Reshaping an antibody against a biphenyl dioxygenase

The starting design is an antibody Fv, a pair of heavy and light variable domains, sitting on the loops and neighboring strands of biphenyl 2,3-dioxygenase from Planctomycetota. The target may be just one domain of that enzyme.

Target sequence: MSDFLAAAKVADVPEGGKLCLEVDDRFVVIVHLDGQYYCVDDVCTHDGGPLGDGELDEGCLVCPRHGAKFDVRTGEAAEMPATEPTARHEVKVEGDEILVKLADD

Starting design: VH: QVQLVQSGAEVKKPGASVKVSCKASGYTFTRNFIHWVRQAPGQGLEWMGEIEPGDGFTNYNEKFKSRVTMTRDTSTSTVYMELSSLRSEDTAVYYCARLNEEFLIDLWGQGTTVTVSS VL: DIQMTQSPSSLSASVGDRVTITCRASQGITSGLAWYQQKPGKAPKLLIYSASRLQTGVPSRFSGSGSGTDFTFTISSLQPEDIATYYCQQRGYLPDTFGQGTKLEIK

In silico complex, binder last:
Amino acid sequence: MSDFLAAAKVADVPEGGKLCLEVDDRFVVIVHLDGQYYCVDDVCTHDGGPLGDGELDEGCLVCPRHGAKFDVRTGEAAEMPATEPTARHEVKVEGDEILVKLADD
Amino acid sequence: QVQLVQSGAEVKKPGASVKVSCKASGYTFTRNFIHWVRQAPGQGLEWMGEIEPGDGFTNYNEKFKSRVTMTRDTSTSTVYMELSSLRSEDTAVYYCARLNEEFLIDLWGQGTTVTVSS
Amino acid sequence: DIQMTQSPSSLSASVGDRVTITCRASQGITSGLAWYQQKPGKAPKLLIYSASRLQTGVPSRFSGSGSGTDFTFTISSLQPEDIATYYCQQRGYLPDTFGQGTKLEIK
């Protein structure tokens, strides 16, 4: 359950880019920011809005529904109306592959 | 056992208001958004807005924002949708629906028919 | 507002047929797409969420796929009880919007 899974190719997530995908039955967003890759759940904790549809603003995903912000590095809610974090997953790169280790629920 | 039960049918004149109730049972009322969706005769579904019962947060479709008010009474586990300045095109079935803990709309009330006629 | 356009508006098919309904969003969405079934006189029922996920208790003949602006709902082998109107819904951008519906009849 807590192993790294192949998720995406490095080429699919250029710097400043993001990719919404499913990893082991879980919808997530991979973000390439400042040379690093991050992965959080594709869900706003306020009302379940799809974070992957939102803009990336200074390291935060902005939920398109009510404008809640989530820091992609930690999953923490950075701006109201959300107050609870979205899950953050571990990421590593091996060669040209991005691997994700899903956090426990 | 988990259900949403709405108030009965209403007949109204143009210019009046209607207030539809939606009583929740079988789950923790304050933790789940309630959405309101209407359906005019022979037409599709139209989202009107949502209310978070725990704190009373509301968000309305701009189309209805000037005429709609959503409220709740936590002591009776009931939400209300009030639509004012009724017009004939407001004739519809009005549904309440629950957004569950997985953020899915999985439970609907039985619908309340509102007829607006002169 | 994101406009959701369903095709076809209605169709007739025979029991056992494969039925496909499409839904096109006026701008890209990723995972907020759901499909509902509504039988005459009843409230809508959730069938598919997140474009491709089957809701608990929904028969496996129902499926969904798609991303971006183009989404597809499929009934692999039509049954008599599938007579209904089907709606797609997006919840990515406010206001939440539904397609205009597809009325499905049995020949």

With residues numbered sequentially along each chain, the heavy chain gathers around target His46, Asp47 and His66. The light chain's third loop lies along target Pro64, Arg65 and His66, while its other loops reach Cys20, Glu22, Phe27 and Asp53. Nothing here is measured: the structures are predicted, and each ranking reflects a computed assessment of the interface. Every trial modifies the working design, the best so far, and is compared with it.

Trial 1 pairs heavy E50D with light G92E. Heavy Glu50 forms a salt bridge with target Arg65 and a hydrogen bond with His66, while light Gly92 grazes target Pro50, Pro64 and Arg65. The pair ranks far worse, with no reliable placement on the target. The shorter aspartate may fall short of its partners, or the added charge may suit the prolines poorly.

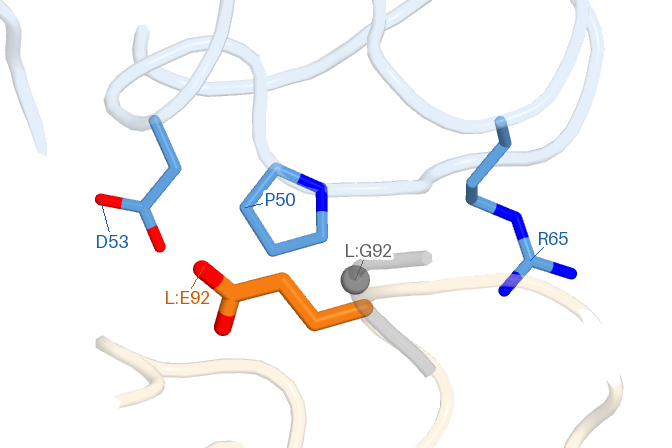
Light G92E near target Pro50, Asp53 and Arg65, with the old residue in gray, the new in orange and the target's in blue. Throughout, dashed lines are the polar contacts of just the one model drawn; the text goes by what most predictions agree on, which may be fewer bonds.

Trial 2 makes light S31F, replacing a serine that brushes target Asp42 and Pro50. It ranks better and becomes the working design. The new ring rests against target Phe27, probably covering nonpolar surface that serine could not reach.

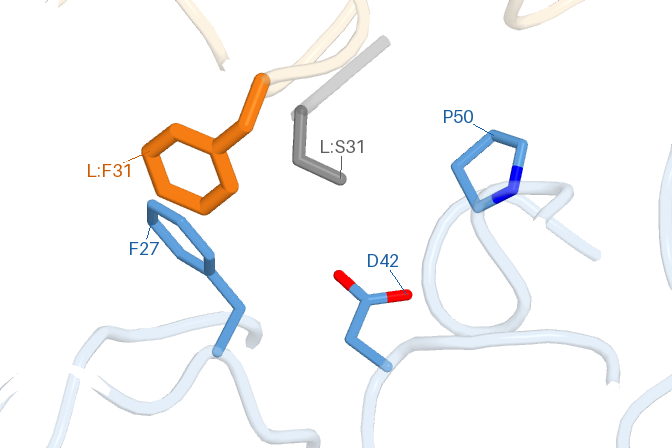
Light S31F with target Phe27, Asp42 and Pro50.

Trial 3 tries heavy I105Q, at a third-loop isoleucine with no lasting target contact. The variant ranks far worse, and its pose is uncertain. Contacts do not explain this, though the isoleucine may support the loop from within.

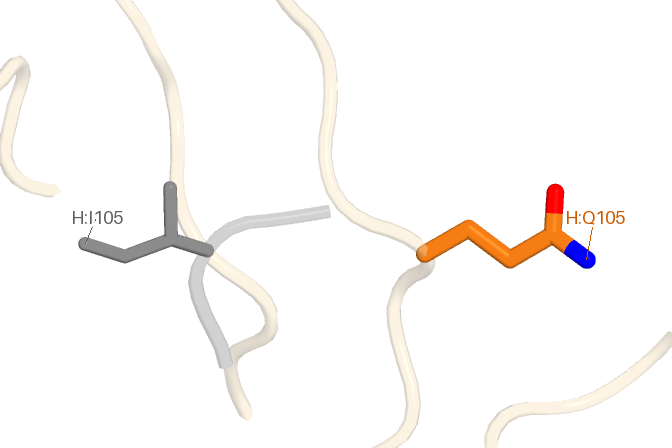
Heavy I105Q, overlaid on the earlier design's pose.

Trial 4 combines heavy F33H and light R91Y. Heavy Phe33 lies against target His46 and Asp47. Light Arg91 hydrogen-bonds to the target's Asp47 backbone and, through its own backbone, to Arg65, whose positive charge is close to its own. Ranking better, the pair is carried forward. Heavy His33 stays against target His46, which gains a hydrogen bond from heavy Glu52. Light Tyr91 keeps the bond to target Arg65 and leans on Pro50. Relief of charge repulsion may help, but this trial cannot divide the credit.

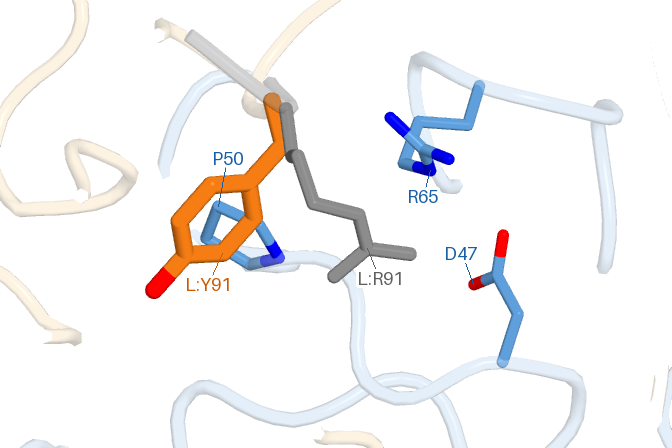
Light R91Y with target Asp47, Pro50 and Arg65.

Trial 5 introduces heavy H33L and F103M. The histidine touches target His46, and the phenylalanine covers target Val43, Thr45, Asp47 and Gly48. The result ranks far worse and yields no convincing complex. Losing two flat rings may spoil the fit, though either mutation could be responsible.

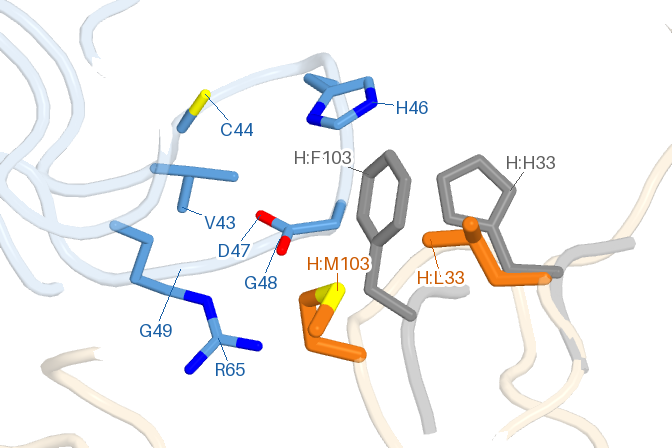
Heavy H33L and F103M overlaid on the earlier pose, near target Val43, His46, Asp47 and Gly48.

Trial 6 makes light G92L, at the glycine skimming target Pro50, Pro64 and Arg65. It ranks far worse, with no dependable pose. Perhaps the interface, as it sits in this working design, cannot accommodate the extra bulk.

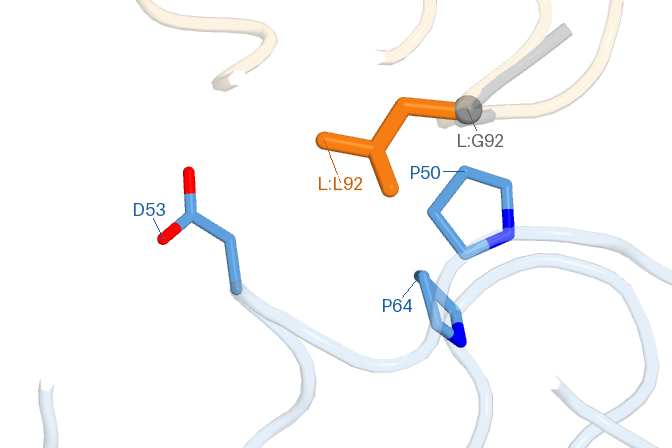
Light G92L beside target Pro50, Asp53 and Pro64.

Trial 7 joins light I29W and Y93G. The isoleucine only just reaches target Asp53, whereas the tyrosine presses on target Asp53 and Pro64 and hydrogen-bonds to the Asp53 backbone. Together they rank far worse, leaving the antibody's position unresolved. Glycine gives up a well-used ring, and tryptophan may crowd its own loop.

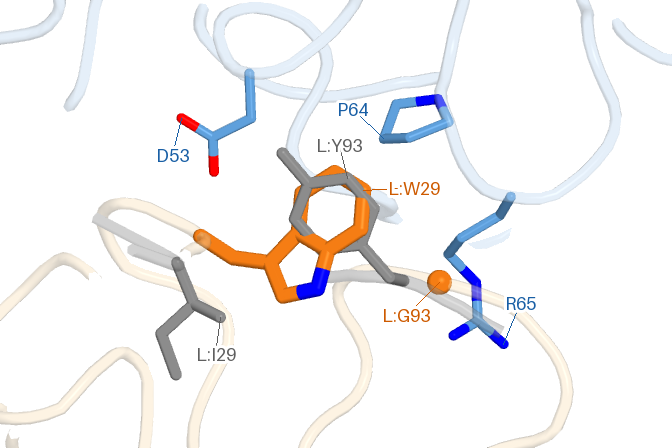
Light I29W and Y93G with target Asp53, Pro64 and Arg65.

Trial 8 tries heavy H33F and I34M. The histidine rests on target His46, and the isoleucine makes no consistent target contact. This variant ranks worse. The restored phenylalanine touches target His46 and Asp47, heavy Glu50 gains a salt bridge to target Arg65, and the methionine stays out of the interface. Those contacts offer no obvious reason for the drop.

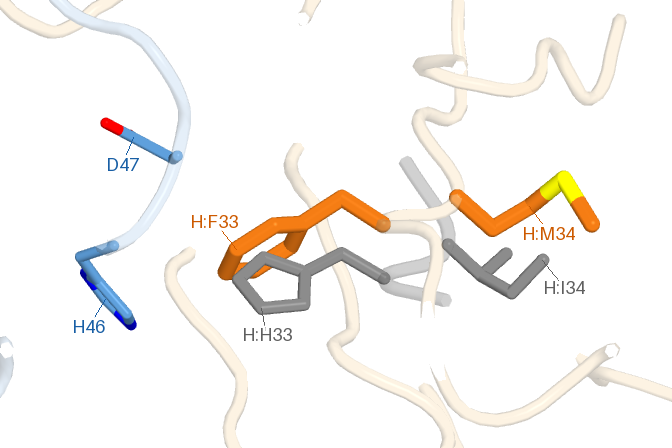
Heavy H33F and I34M with target His46 and Asp47.

Trial 9 makes heavy H33F alone, replacing the same histidine against target His46. Again the ranking is worse, with the same added contact and salt bridge. This isolates a preference for histidine, whose smaller, polar ring may better suit the target's polar His46 and Asp47.

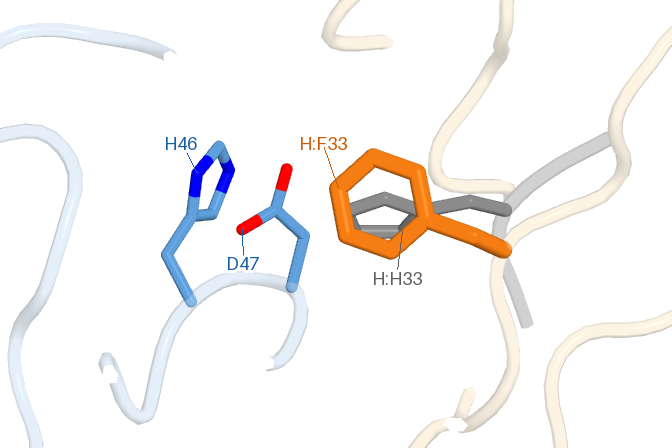
Heavy H33F beside target His46 and Asp47.

Trial 10 puts light L94E where leucine lies against target Arg65 and His66. It ranks far worse, and no trustworthy pose emerges. An acid beside arginine might seem attractive, but the position probably needs leucine's nonpolar packing more than an opposite charge.

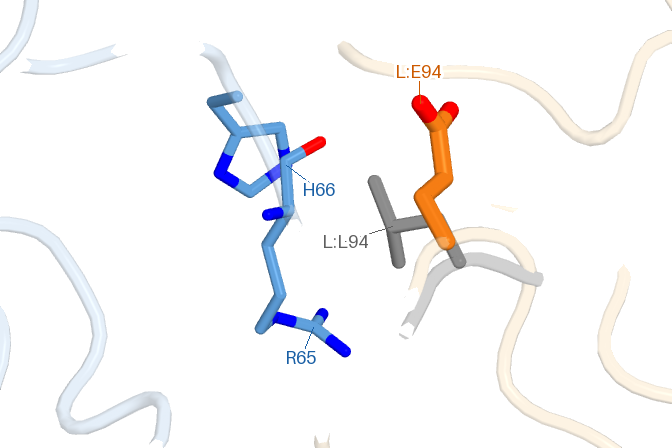
Light L94E with target Arg65 and His66.

Trial 11 makes heavy F103G, at the ring covering target Val43, Thr45, Asp47 and Gly48. The mutation ranks better and joins the working design. Glycine only skims target Asp47, Gly48, Gly49 and Arg65, and light Thr30 loses its packing against target Asp53. Lost contacts cannot explain a gain, but removing the ring may let the heavy loop settle closer to the target's backbone.

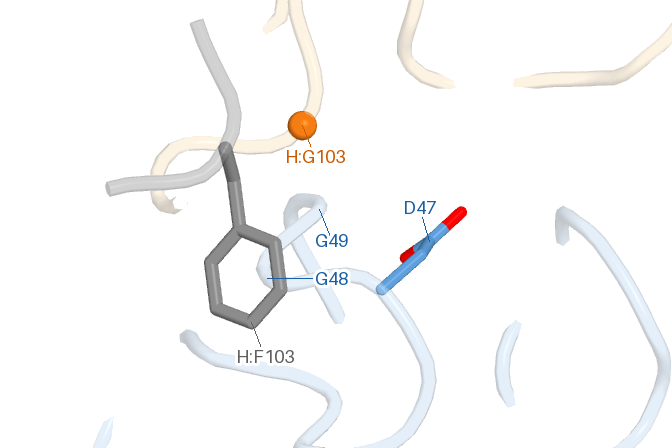
Heavy F103G near target Asp47, Gly48 and Gly49, with the old binder overlaid on the new pose.

Trial 12 combines heavy H33F and L99G. The histidine now touches both target His46 and Asp47, and the leucine also meets Asp47. The combination ranks worse. Phenylalanine keeps both contacts and heavy Phe57 gains one with target His66, but glycine has no steady partner. H33F has already ranked worse alone, so the cost of removing leucine is unclear.

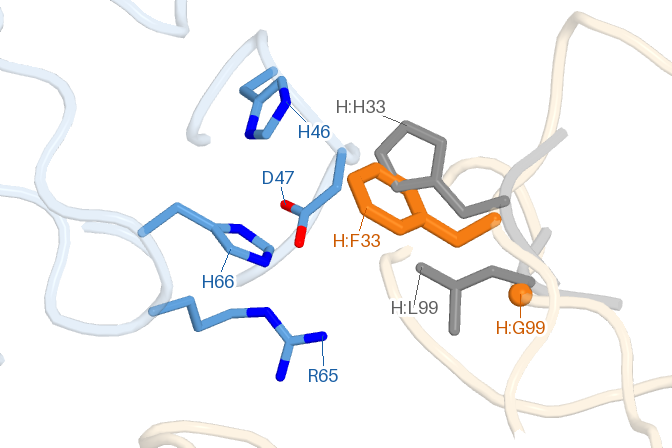
Heavy H33F and L99G with target His46, Asp47, Arg65 and His66.

Trial 13 tries light Y91W, where tyrosine leans on target Pro50 and bonds through its backbone to Arg65. The ranking is about level, so tyrosine stays. Tryptophan makes the same contacts, suggesting there is room for a larger ring but little to gain.

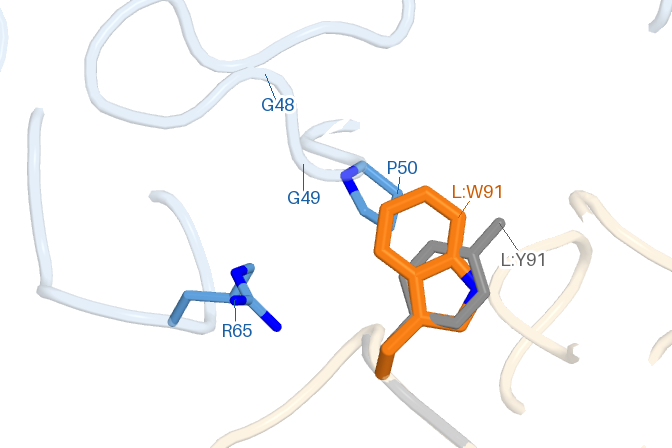
Light Y91W with target Gly48, Gly49, Pro50 and Arg65.

Trial 14 makes light Y91F, at that same tyrosine beside target Pro50 and Arg65. This ranks far worse. Both contacts survive, but light Thr30 loses a backbone hydrogen bond to target Asp53, and light Phe31 loses contact with target Cys20. Tyrosine and tryptophan each carry a polar group that phenylalanine lacks, which may help seat the light chain, although no specific bond shows this.

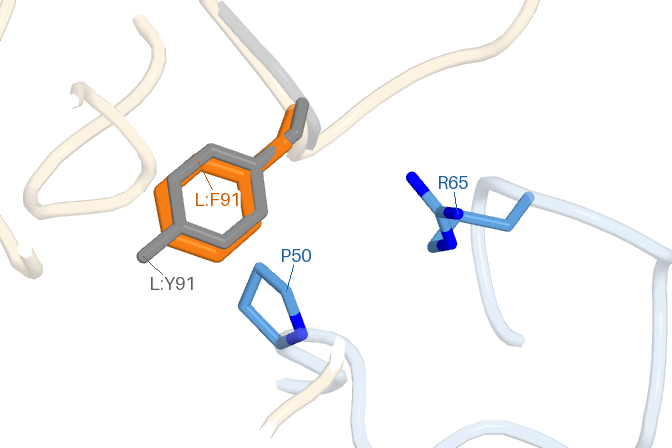
Light Y91F with target Pro50 and Arg65.

Trial 15 pairs heavy E101D with light G92L. The glutamate brushes target Asp47 and Gly48, and the glycine grazes target Pro50, Pro64 and Arg65. The pair ranks far better, and both mutations are kept. Heavy Asp101 still makes only glancing contact, while light Leu92 nestles against target Pro50, Gly52 and Pro64. Its backbone hydrogen-bonds to target Arg65 as light Tyr91 gives up that bond, and light Thr30 trades its hydrogen bonds to target Asp53 for packing.

The same leucine ranked far worse in trial 6. Heavy F103G and E101D are the only differences, so one or both probably let the antibody sit in a way that accommodates it.

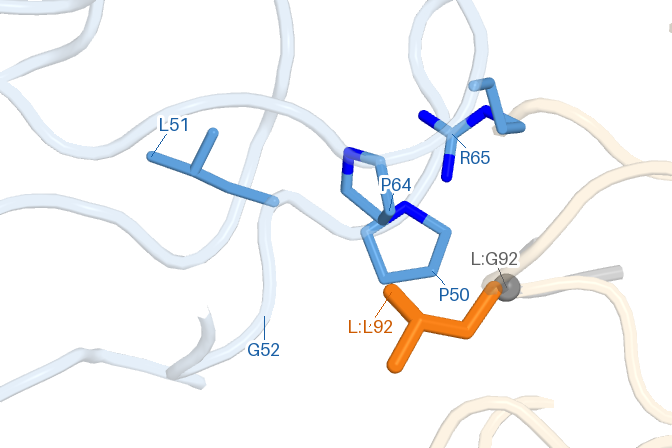
Light G92L with target Pro50, Leu51, Gly52, Pro64 and Arg65.

Trial 16 tries light T30Y and F31S. The threonine touches target Cys20 and Asp53, and the phenylalanine now covers target Cys20, Leu21 and Phe27. The variant ranks far worse and cannot be placed with confidence. Serine likely uncovers the nonpolar patch, consistent with trial 2, and tyrosine may be too large next door.

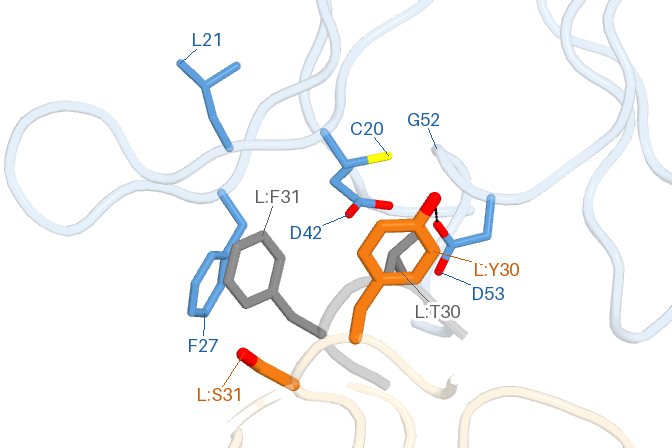
Light T30Y and F31S near target Cys20, Leu21, Phe27 and Asp53.

Trial 17 combines light R53N and L92D. The arginine forms a salt bridge with target Glu22, bonds to the Asp25 backbone and lies along Asp25 and Phe27. The leucine sits against target Pro50, Gly52 and Pro64, with its backbone bonded to Arg65. This pair ranks far worse, without a credible pose. Asparagine lacks arginine's reach and charge, and aspartate brings charge to a nonpolar spot, so either could account for the fall.

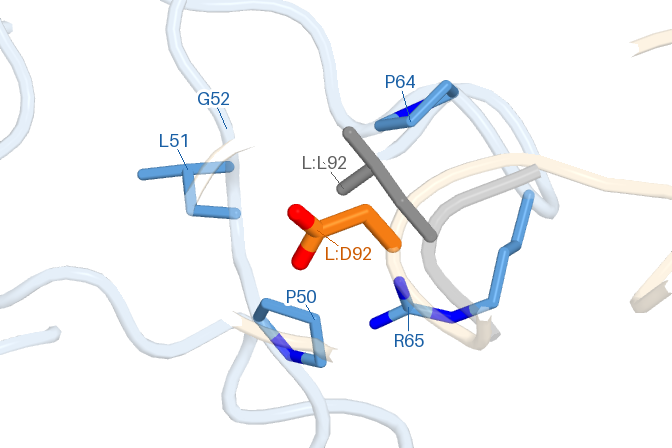
Light L92D overlaid on the earlier pose, near target Pro50, Gly52, Pro64 and Arg65.

The best design overall comes from trial 15, carrying heavy F33H, E101D and F103G with light S31F, R91Y and G92L. It ranks far better than the start, and its interface is predicted with confidence.

Final design: VH: QVQLVQSGAEVKKPGASVKVSCKASGYTFTRNHIHWVRQAPGQGLEWMGEIEPGDGFTNYNEKFKSRVTMTRDTSTSTVYMELSSLRSEDTAVYYCARLNDEGLIDLWGQGTTVTVSS VL: DIQMTQSPSSLSASVGDRVTITCRASQGITFGLAWYQQKPGKAPKLLIYSASRLQTGVPSRFSGSGSGTDFTFTISSLQPEDIATYYCQQYLYLPDTFGQGTKLEIK

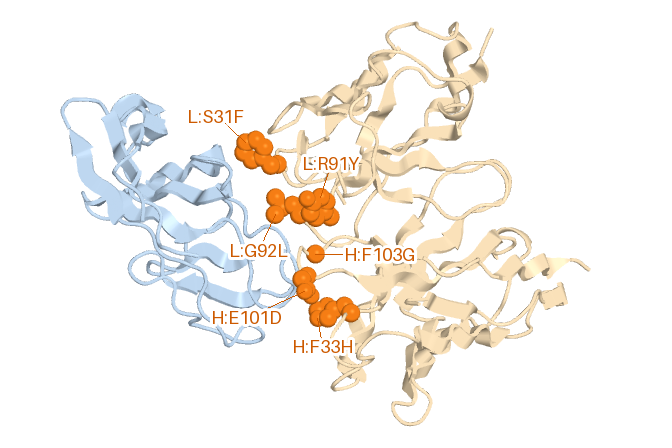
The final complex, with the target in pale blue, the binder in pale orange and the side chains that differ from the start as orange spheres.

Against this target, the predictions favor a light chain that covers nonpolar surface: phenylalanine at 31 over target Cys20, Leu21 and Phe27, tyrosine or tryptophan at 91 on target Pro50, and leucines at 92 against the two target prolines and at 94 along target Arg65 and His66. Light Tyr93 on target Pro64 and light Arg53 paired with target Glu22 also look worth keeping, though neither was changed alone.

On the heavy chain, they favor small or polar residues around target His46 and Asp47. That means histidine at 33 and glycine at 103, whose backbone bonds to that of target Asp47 in the final model, with heavy Glu50 and Glu52 hydrogen-bonding to target His66 and His46 respectively.

They disfavor glutamate at light 94, phenylalanine at light 91 or heavy 33, glutamine at heavy 105 and, less certainly, acids at light 92. Leucine at light 92 is favored only in the design that also has heavy Asp101 and Gly103, so those three are best kept together.